# Mutating a minibinder against a thioredoxin-like fold protein

The target was a thioredoxin-like fold domain-containing protein from Acidobacteriota.

Target sequence: MLLRKRVVAGLFALALSTPLMHAQFSGQSPRDNFRDTSILRPPAGSKVAIIVFEDLGCPACAKAHPYEQEVQKSTGATLVRYDFPLEGHIWTFDGAVAARYIQDKINPKLADQFRSDVFASQMQISNREDLHAYTDKWLKAHGQNPPFVMDPGGKLAAEVKADYDLGRRLNVEYTPTIVVVTKDHYQVISGTASLNFDPGNLQRATEAAVAQTKSAPAHAAAAKKTSAH

Starting binder sequence: GSDDEQLEQYIEDFQYYMEALEELVESDDDDDNEDKFEKIEERLQNILRWMRRKGYDDLADELDEEFERIKRRFDRNQRRFRRRRRR

Here is the predicted structure of the unmutated complex.
């Protein structure tokens, strides 16, 4: 039974007018606007990754976040997050700095939990003061003392900016930008104005990537992403 | 990047927040509605401020008019809700 997709909102009902082209592993790769794709590779020790460029204040990112975690769990793919705070989301740079503080000074598992909890509470955070209060309360609730200065010397801010600059070199135009990657291939799940996030597409693409990495050595594998003729 | 590349995302964010406000206007059974409205309003105003700072003044004015219409509906519904509770 084919499900009709509906955009509940207003003026841009264009999502109802044309199904997006299926991104397929049938020997064709969809074209994208990416420039420097060197970052679209699994980290060392991983065969398949889901790469996400995200903003903690982005509603679409908050919606995608639990599905990214579910696909990670069900497929075993590595989930790699890059911070891409949008200027008009006035608190999310500070939110990313706080997440990196937790990662570096406490542990990565609590940092992942903090990001998840911020996405879940996103509508309660409207400015930098709200974020700082949320962060202090969150740290105390997790047995931690809030720091007097979150980022002395600006190192964490520089790391957030480095992620943002990587996204700009890739030509990230939208959050979330979500890409499934293997050593030899990538598939865009979300990240252009015309390609909205689809959890089913993320699941299928990640499963296909995992299956592909279990295949025999790449005698016939395409060397890089190209259009078929 | 280009500011034009991010503009489409901010329009989508604005519409998402406007939908959240429509749901709030339709609700008359939650005493927290004013606080919720104010939080969402602040997000919309941040987007409008960004648009004006980047030179999208005409668009920001159009979206602000849409917001002002829903704000007037919300204010009317809050006055009716208070009359039901008090008199």
């Amino acid at each position: 039974m084919l499900l009709r997709k509906r955009v509940v909102a207003g003026l841009f009902a264009l999502a109802l007018s044309t199904p997006l082209m299926h991104a397929q592993f049938s020997g064709q790769s969809p074209r994208d606007n990416f420039r420097d794709t060197s970052i679209l590779r699994p980290p060392a020790g991983s065969k398949v990754a889901i790469i996400v460029f995200e903003d903690l204040g982005c509603p679409a990112c908050a919606k995608a976040h639990p599905y990214e975690q579910e696909v990670q769990k069900s497929t075993g793919a590595t989930l790699v997050r890059y911070d891409f705070p949008l200027e008009g989301h006035i608190w999310t740079f500070d939110g990313a700095v706080a997440a990196r503080y937790i990662q570096d000074k406490i542990n990565p598992k609590l940092a992942d939990q903090f990001r998840s909890d911020v996405f879940a509470s996103q509508m309660q955070i409207s400015n930098r003061e709200d974020l700082h209060a949320y962060t202090d309360k969150w740290l105390k609730a997790h047995g931690q003392n809030p720091p007097f200065v979150m980022d002395p010397g600006g190192k964490l801010a520089a790391e957030v900016k480095a992620d943002y600059d990587l996204g700009r070199r890739l030509n990230v135009e939208y959050t979330p930008t979500i890409v499934v990657v293997t050593k030899d291939h990538y598939q865009v799940i979300s990240g252009t104005a015309s390609l909205n996030f689809d959890p089913g597409n993320l699941q299928r693409a990640t499963e296909a990537a995992v299956a592909q990495t279990k295949s025999a050595p790449a005698h016939a594998a395409a060397a890089k992403k190209t259009s078929a003729h | 990047g280009s500011d034009d590349e991010q503009l489409e995302q901010y329009i989508e964010d604005f519409q998402y927040y406007m939908e959240a406000l429509e749901e709030l206007v339709e609700s008359d059974d939650d005493d927290d509605n004013e606080d919720k409205f104010e939080k969402i309003e602040e997000r919309l105003q941040n987007i409008l401020r960004w648009m004006r700072r980047k030179g999208y003044d005409d668009l920001a004015d159009e979206l602000d008019e849409e917001f002002e219409r829903i704000k007037r509906r919300f204010d009317r519904n809050q006055r009716r809700f208070r009359r039901r509770r008090r008199r």

All structures and binding outcomes here were computed, and none was measured in an experiment.

Candidate 1. With R43V, W50G and K54Y engineered into helix 2, the binder was predicted to be a far looser partner than the starting design, the first reference. Binder R43 had hydrogen-bonded to the target's Q122, M123 and I125 backbone and to S126; valine merely leaned on S126. G50 gave up tryptophan's packing against target E87 and G88, and Y54 lost a salt bridge to E87. Any of these losses could have contributed.

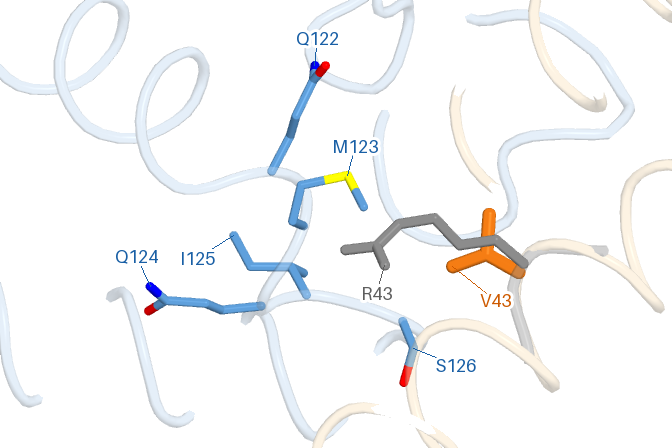
R43V beside target residues Q122 to S126, with the old side chain gray, the new one orange and the target's residues blue. Dashes in these pictures mark polar contacts in a single prediction; some don't hold up in repeat predictions, and the text doesn't count them.

Candidate 2. For the S2F and D35R variant, the modelled interface bound better, and it became the reference. At the start of helix 1, serine had only grazed target R168, whereas phenylalanine lay against both F84 and R168. Aromatic rings suit such neighbors, offering a flat face to another ring or an arginine. On helix 2, R35 just brushed target Q124, so F2 seemed the likelier contributor.

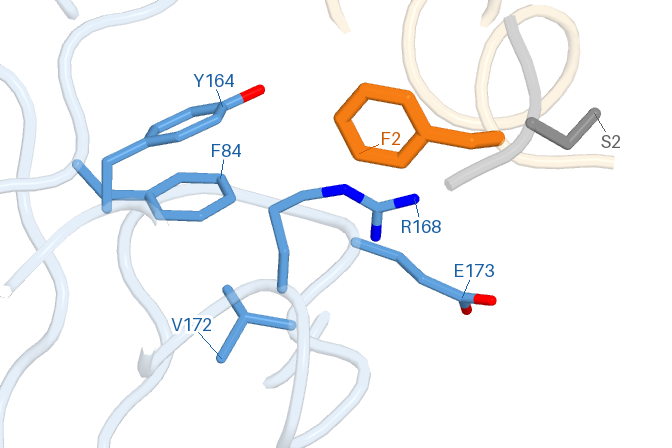
S2F near target F84, Y164, R168 and E173, with the old binder laid onto the new pose.

Candidate 3. Given R35A, E42L and E62D, the variant was expected to fall short of the reference. On helix 2, leucine kept contact with target S126 but could not reproduce glutamate's hydrogen bonds to S126 and N127. Those bonds may have outweighed the drawback of placing an acid near target D130. A35 also lost its light touch on Q124, and the binder repositioned. Position 62, on helix 3, stayed off the target.

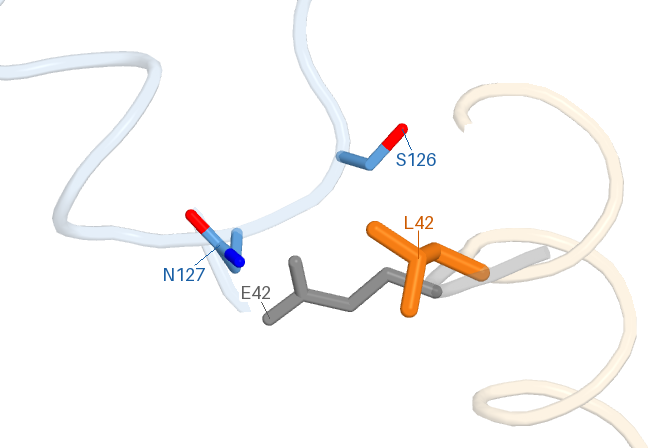
E42L beside target S126 and N127.

Candidate 4. Together, L7M, K39R and D58A pushed predicted binding downward. Only position 39, on helix 2, contacted the target. Lysine had formed a salt bridge with target D130; arginine instead rested against Q124 and bonded to S126 through its backbone. Keeping the charge had not kept the ion pair, a plausible cause of the decline.

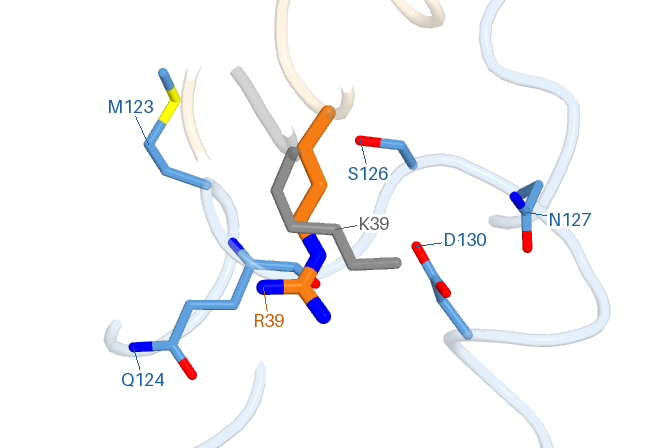
K39R among target Q124, S126 and D130.

Candidate 5. With Q9S, I40L and R43Y built in, the target was predicted to find the binder a much looser partner. On helix 1, the shorter S9 kept a hydrogen bond to the backbone of target T175 but lost the other bond to that residue. L40 still met target M123. Y43 bonded to target W91 and the Q122 and I125 backbone, but missed arginine's bond to G57. The binder also moved, pulling its F2 off target F84.

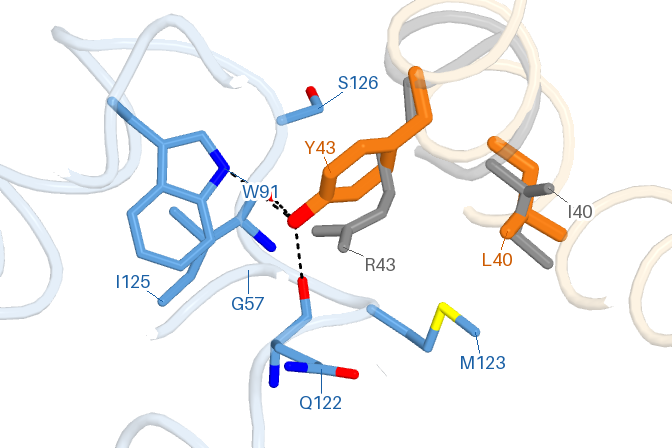
R43Y and I40L near target G57, W91, Q122, M123 and I125.

Candidate 6. The F2L, E42V and L63M variant had an interface computed to bind far worse. Leucine held neither target F84 nor R168, suggesting that hydrophobicity alone was insufficient at position 2. V42 lost the hydrogen bonds to target S126 and N127, and the binder settled differently. Position 63, on helix 3, made no lasting contact before or after.

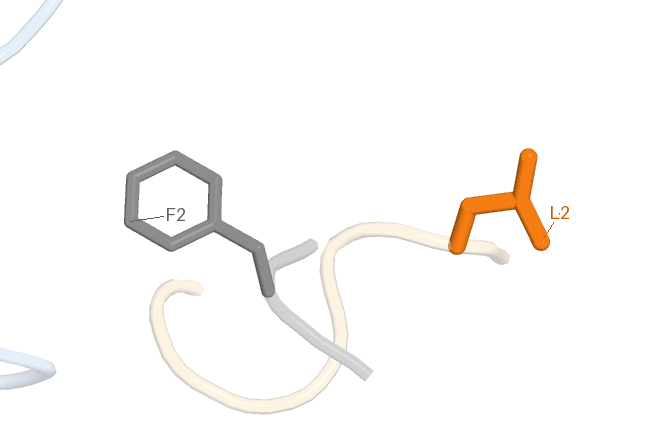
F2L, with the old binder laid onto the new pose and no target residue close enough to draw.

Candidate 7. Given E5A, Y10F and K36R, the variant was expected to surpass the reference, and it took over that role. On helix 1, alanine gave up a salt bridge to target R31 but removed a negative charge beside E173, fitting against E173 and Y174. F10 lost tyrosine's hydrogen bond to target G88 while adding H89 to its packing with L86 and G88. R36 made no steady contact. Less repulsion and broader packing may both have helped as the binder reseated.

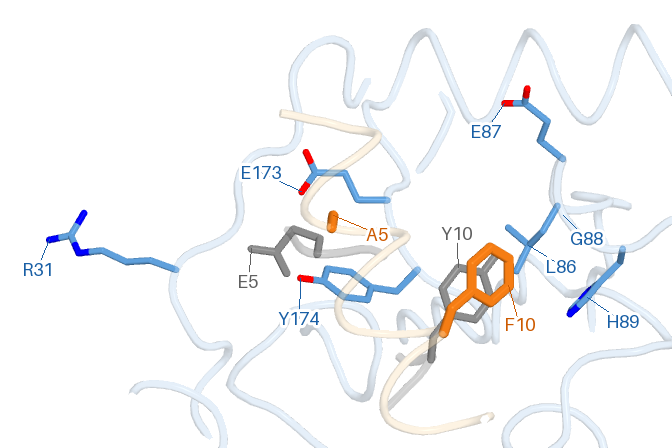
Y10F and E5A with target R31, L86, G88, H89, E173 and Y174.

Candidate 8. The mutations D4F, E8P and R43Y drove predicted binding sharply downward. Y43 again gained a bond to target W91 and lost the one to G57. P8 surrendered a hydrogen bond to target Y174, and proline, lacking a backbone NH, may have disturbed helix 1. F4 found no partner, while binder F2 left target F84 and E173 as the binder moved.

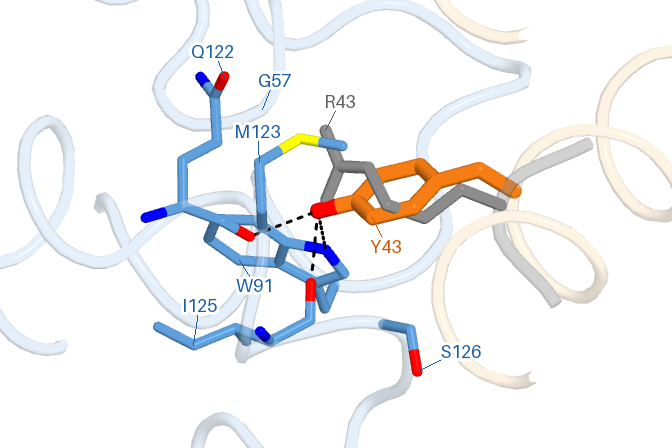
R43Y among target G57, W91, Q122, I125 and S126.

Candidate 9. With D4K and Y16K in helix 1, the binder was predicted to be an essentially unchanged partner. K16 kept contact with target P59 but lost M123, and position 4 remained off the target. The aromatic ring at 16 therefore seemed dispensable.

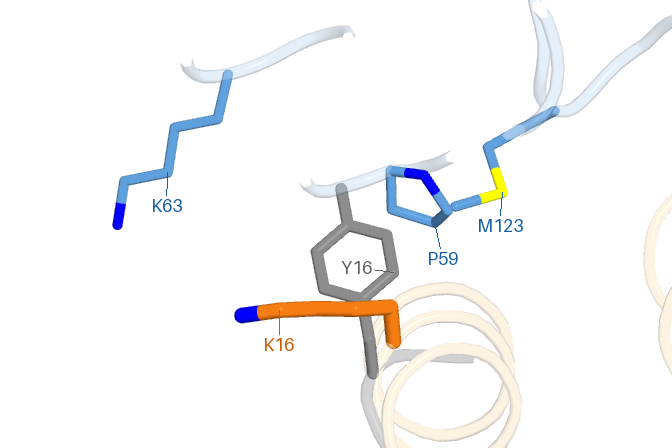
Y16K near target P59, K63 and M123.

Candidate 10. For A5P, A20L and K39R, the modelled interface bound much worse. R39 again favored target Q124 and lost the D130 salt bridge. P5 kept alanine's contacts, but nearby binder F2 lost target F84, R168 and E173, perhaps because proline altered the start of helix 1. L20, like alanine, only skimmed target M123.

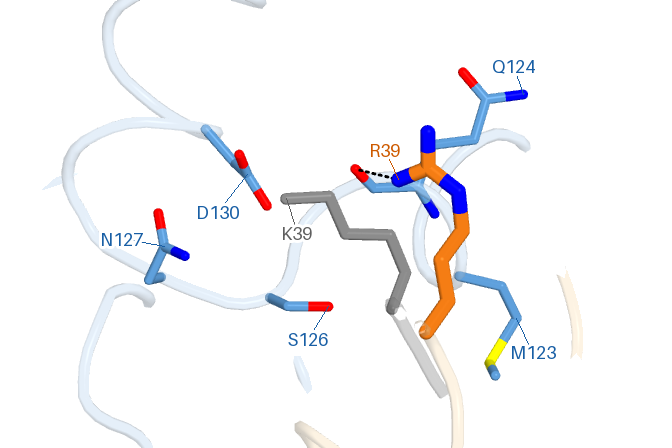
K39R beside target Q124, S126 and D130.

Candidate 11. Given Q6H, Q9T and E42F, the variant was expected to fall far short of the reference. H6 traded a bond to the backbone of target E173 for one to Y164 and packing with F84 and L86. T9 kept only the backbone bond to target T175, and F42 exchanged a bond to N127 for contact with I90. The binder shifted and its F2 disengaged, so the new packing apparently did not repay the losses.

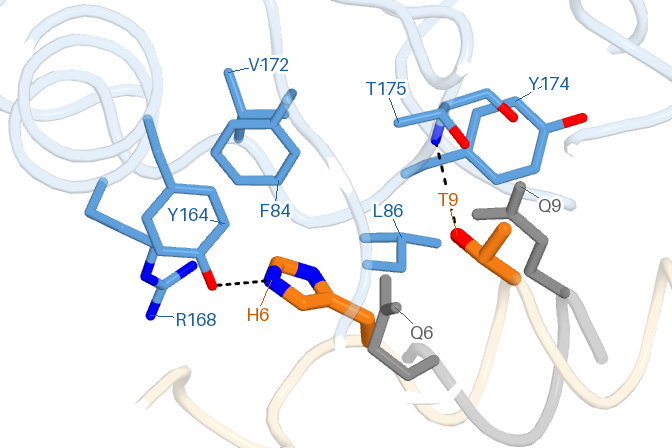
Q9T and Q6H with target F84, L86, Y164, Y174 and T175.

Candidate 12. Combining A5M, Q9Y and W50H lowered predicted binding. Y9 spread across target C58, L86, H89 and Y174 but made neither of glutamine's hydrogen bonds to T175, which may have mattered more. M5 lost alanine's contacts, and binder F2 slipped from target F84 and E173. H50 still lay against target E87 and G88.

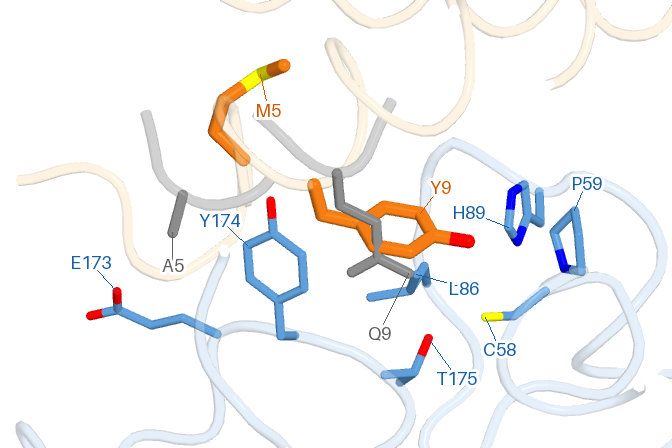
Q9Y and A5M near target C58, L86, H89, E173, Y174 and T175.

Candidate 13. With F2V, I40V and R43F, the target was predicted to find the binder a looser partner. V2 reached only target R168, and the smaller V40 scarcely met M123. F43 rested on target H89, but its ring could not donate arginine's hydrogen bonds to the G57, Q122 and I125 backbone. Each mutation had thus removed interactions.

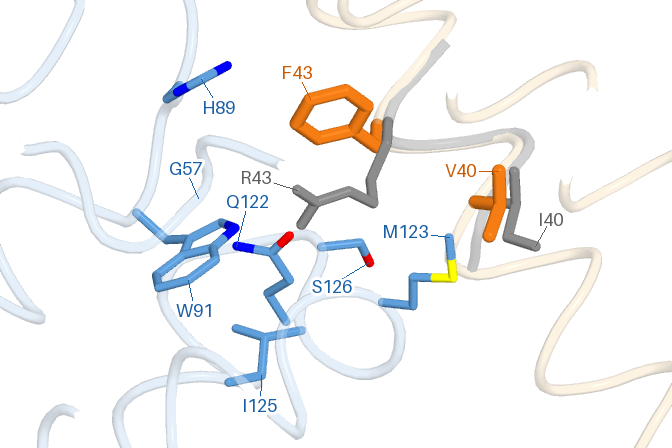
R43F and I40V near target G57, H89, Q122, M123 and I125.

Candidate 14. For F2W and R53T, the computed interface bound about the same, and the reference stood. Tryptophan kept target F84, R168 and E173, adding L86 and a hydrogen bond to Y164, consistent with a site that accepts aromatic rings. Losses may have offset this: binder Q6 dropped its bond to target E173, and T53 lost a faint contact with E87.

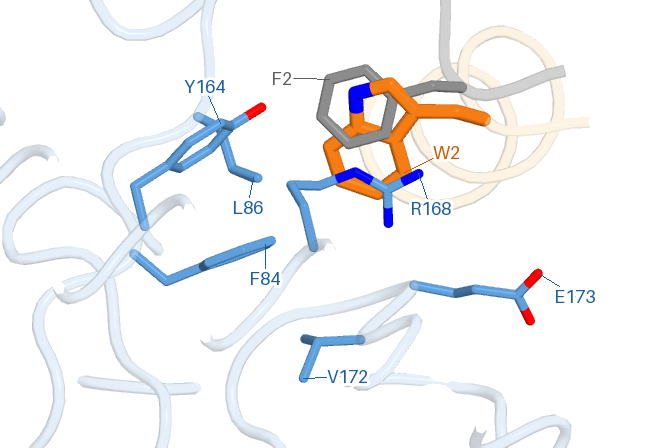
F2W among target F84, L86, Y164, R168 and E173.

Candidate 15. Given Y16A, E23D and D57G, the variant was expected to surpass the reference, and it replaced it. A16 kept target P59 and released M123, while positions 23 and 57 stayed off the target. Binder D13 regained a hydrogen bond to target H89, and binder R35 formed one to Q124. Yet candidate 9 had shown the same D13 bond and much the same change at 16 without improving, so the contacts did not fully explain the gain.

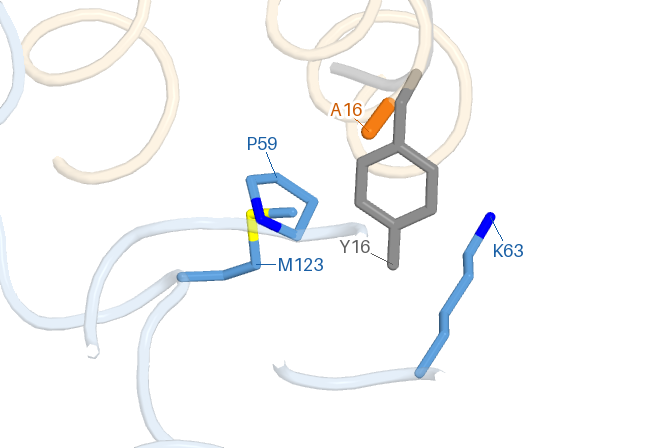
Y16A beside target P59, K63 and M123.

Candidate 16. Finally, R35E, R36K and I47S, all on helix 2, left predicted binding about level. E35 lost the hydrogen bond to target Q124, K36 lay against Q124 as arginine had, and S47 let go of G88. These contacts appeared to be secondary, and the reference was kept.

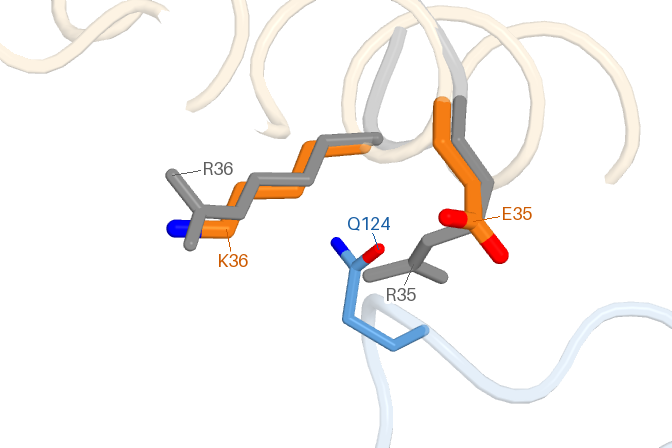
R36K and R35E beside target Q124.

The best design was candidate 15, carrying S2F, E5A, Y10F, Y16A, E23D, D35R, K36R and D57G. It was predicted to bind far better than the start, with a confidently modelled interface.

Final binder sequence: GFDDAQLEQFIEDFQAYMEALEDLVESDDDDDNERRFEKIEERLQNILRWMRRKGYGDLADELDEEFERIKRRFDRNQRRFRRRRRR

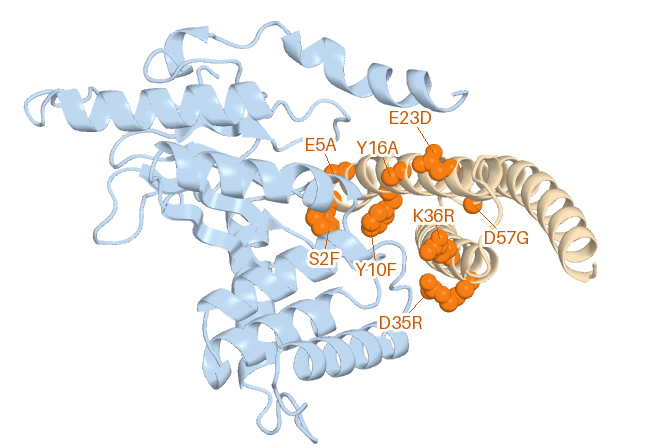
The whole final complex, with the target pale blue, the binder pale orange and side chains that differ from the start as orange spheres.

Because mutations came in groups, the preferences of single positions remained inferences. On binder helix 1, the predictions favored an aromatic ring at 2 against target F84 and R168, a small uncharged residue at 5 beside E173, glutamine at 9 bonding to T175, and phenylalanine at 10 against L86, G88 and H89. Alanine sufficed at 16.

On binder helix 2, they favored lysine at 39 for target D130, glutamate at 42 for S126 and N127, and arginine at 43 for the G57, Q122 and I125 backbone. Binder I40 against target M123, and W50 and K54 at target E87, also remained, while 35, 36, 47 and 53 seemed more forgiving. The predictions disfavored aliphatic residues at 2, proline in helix 1, arginine at 39, and trading the polar side chains at 9, 42 or 43 for shorter or more hydrophobic ones.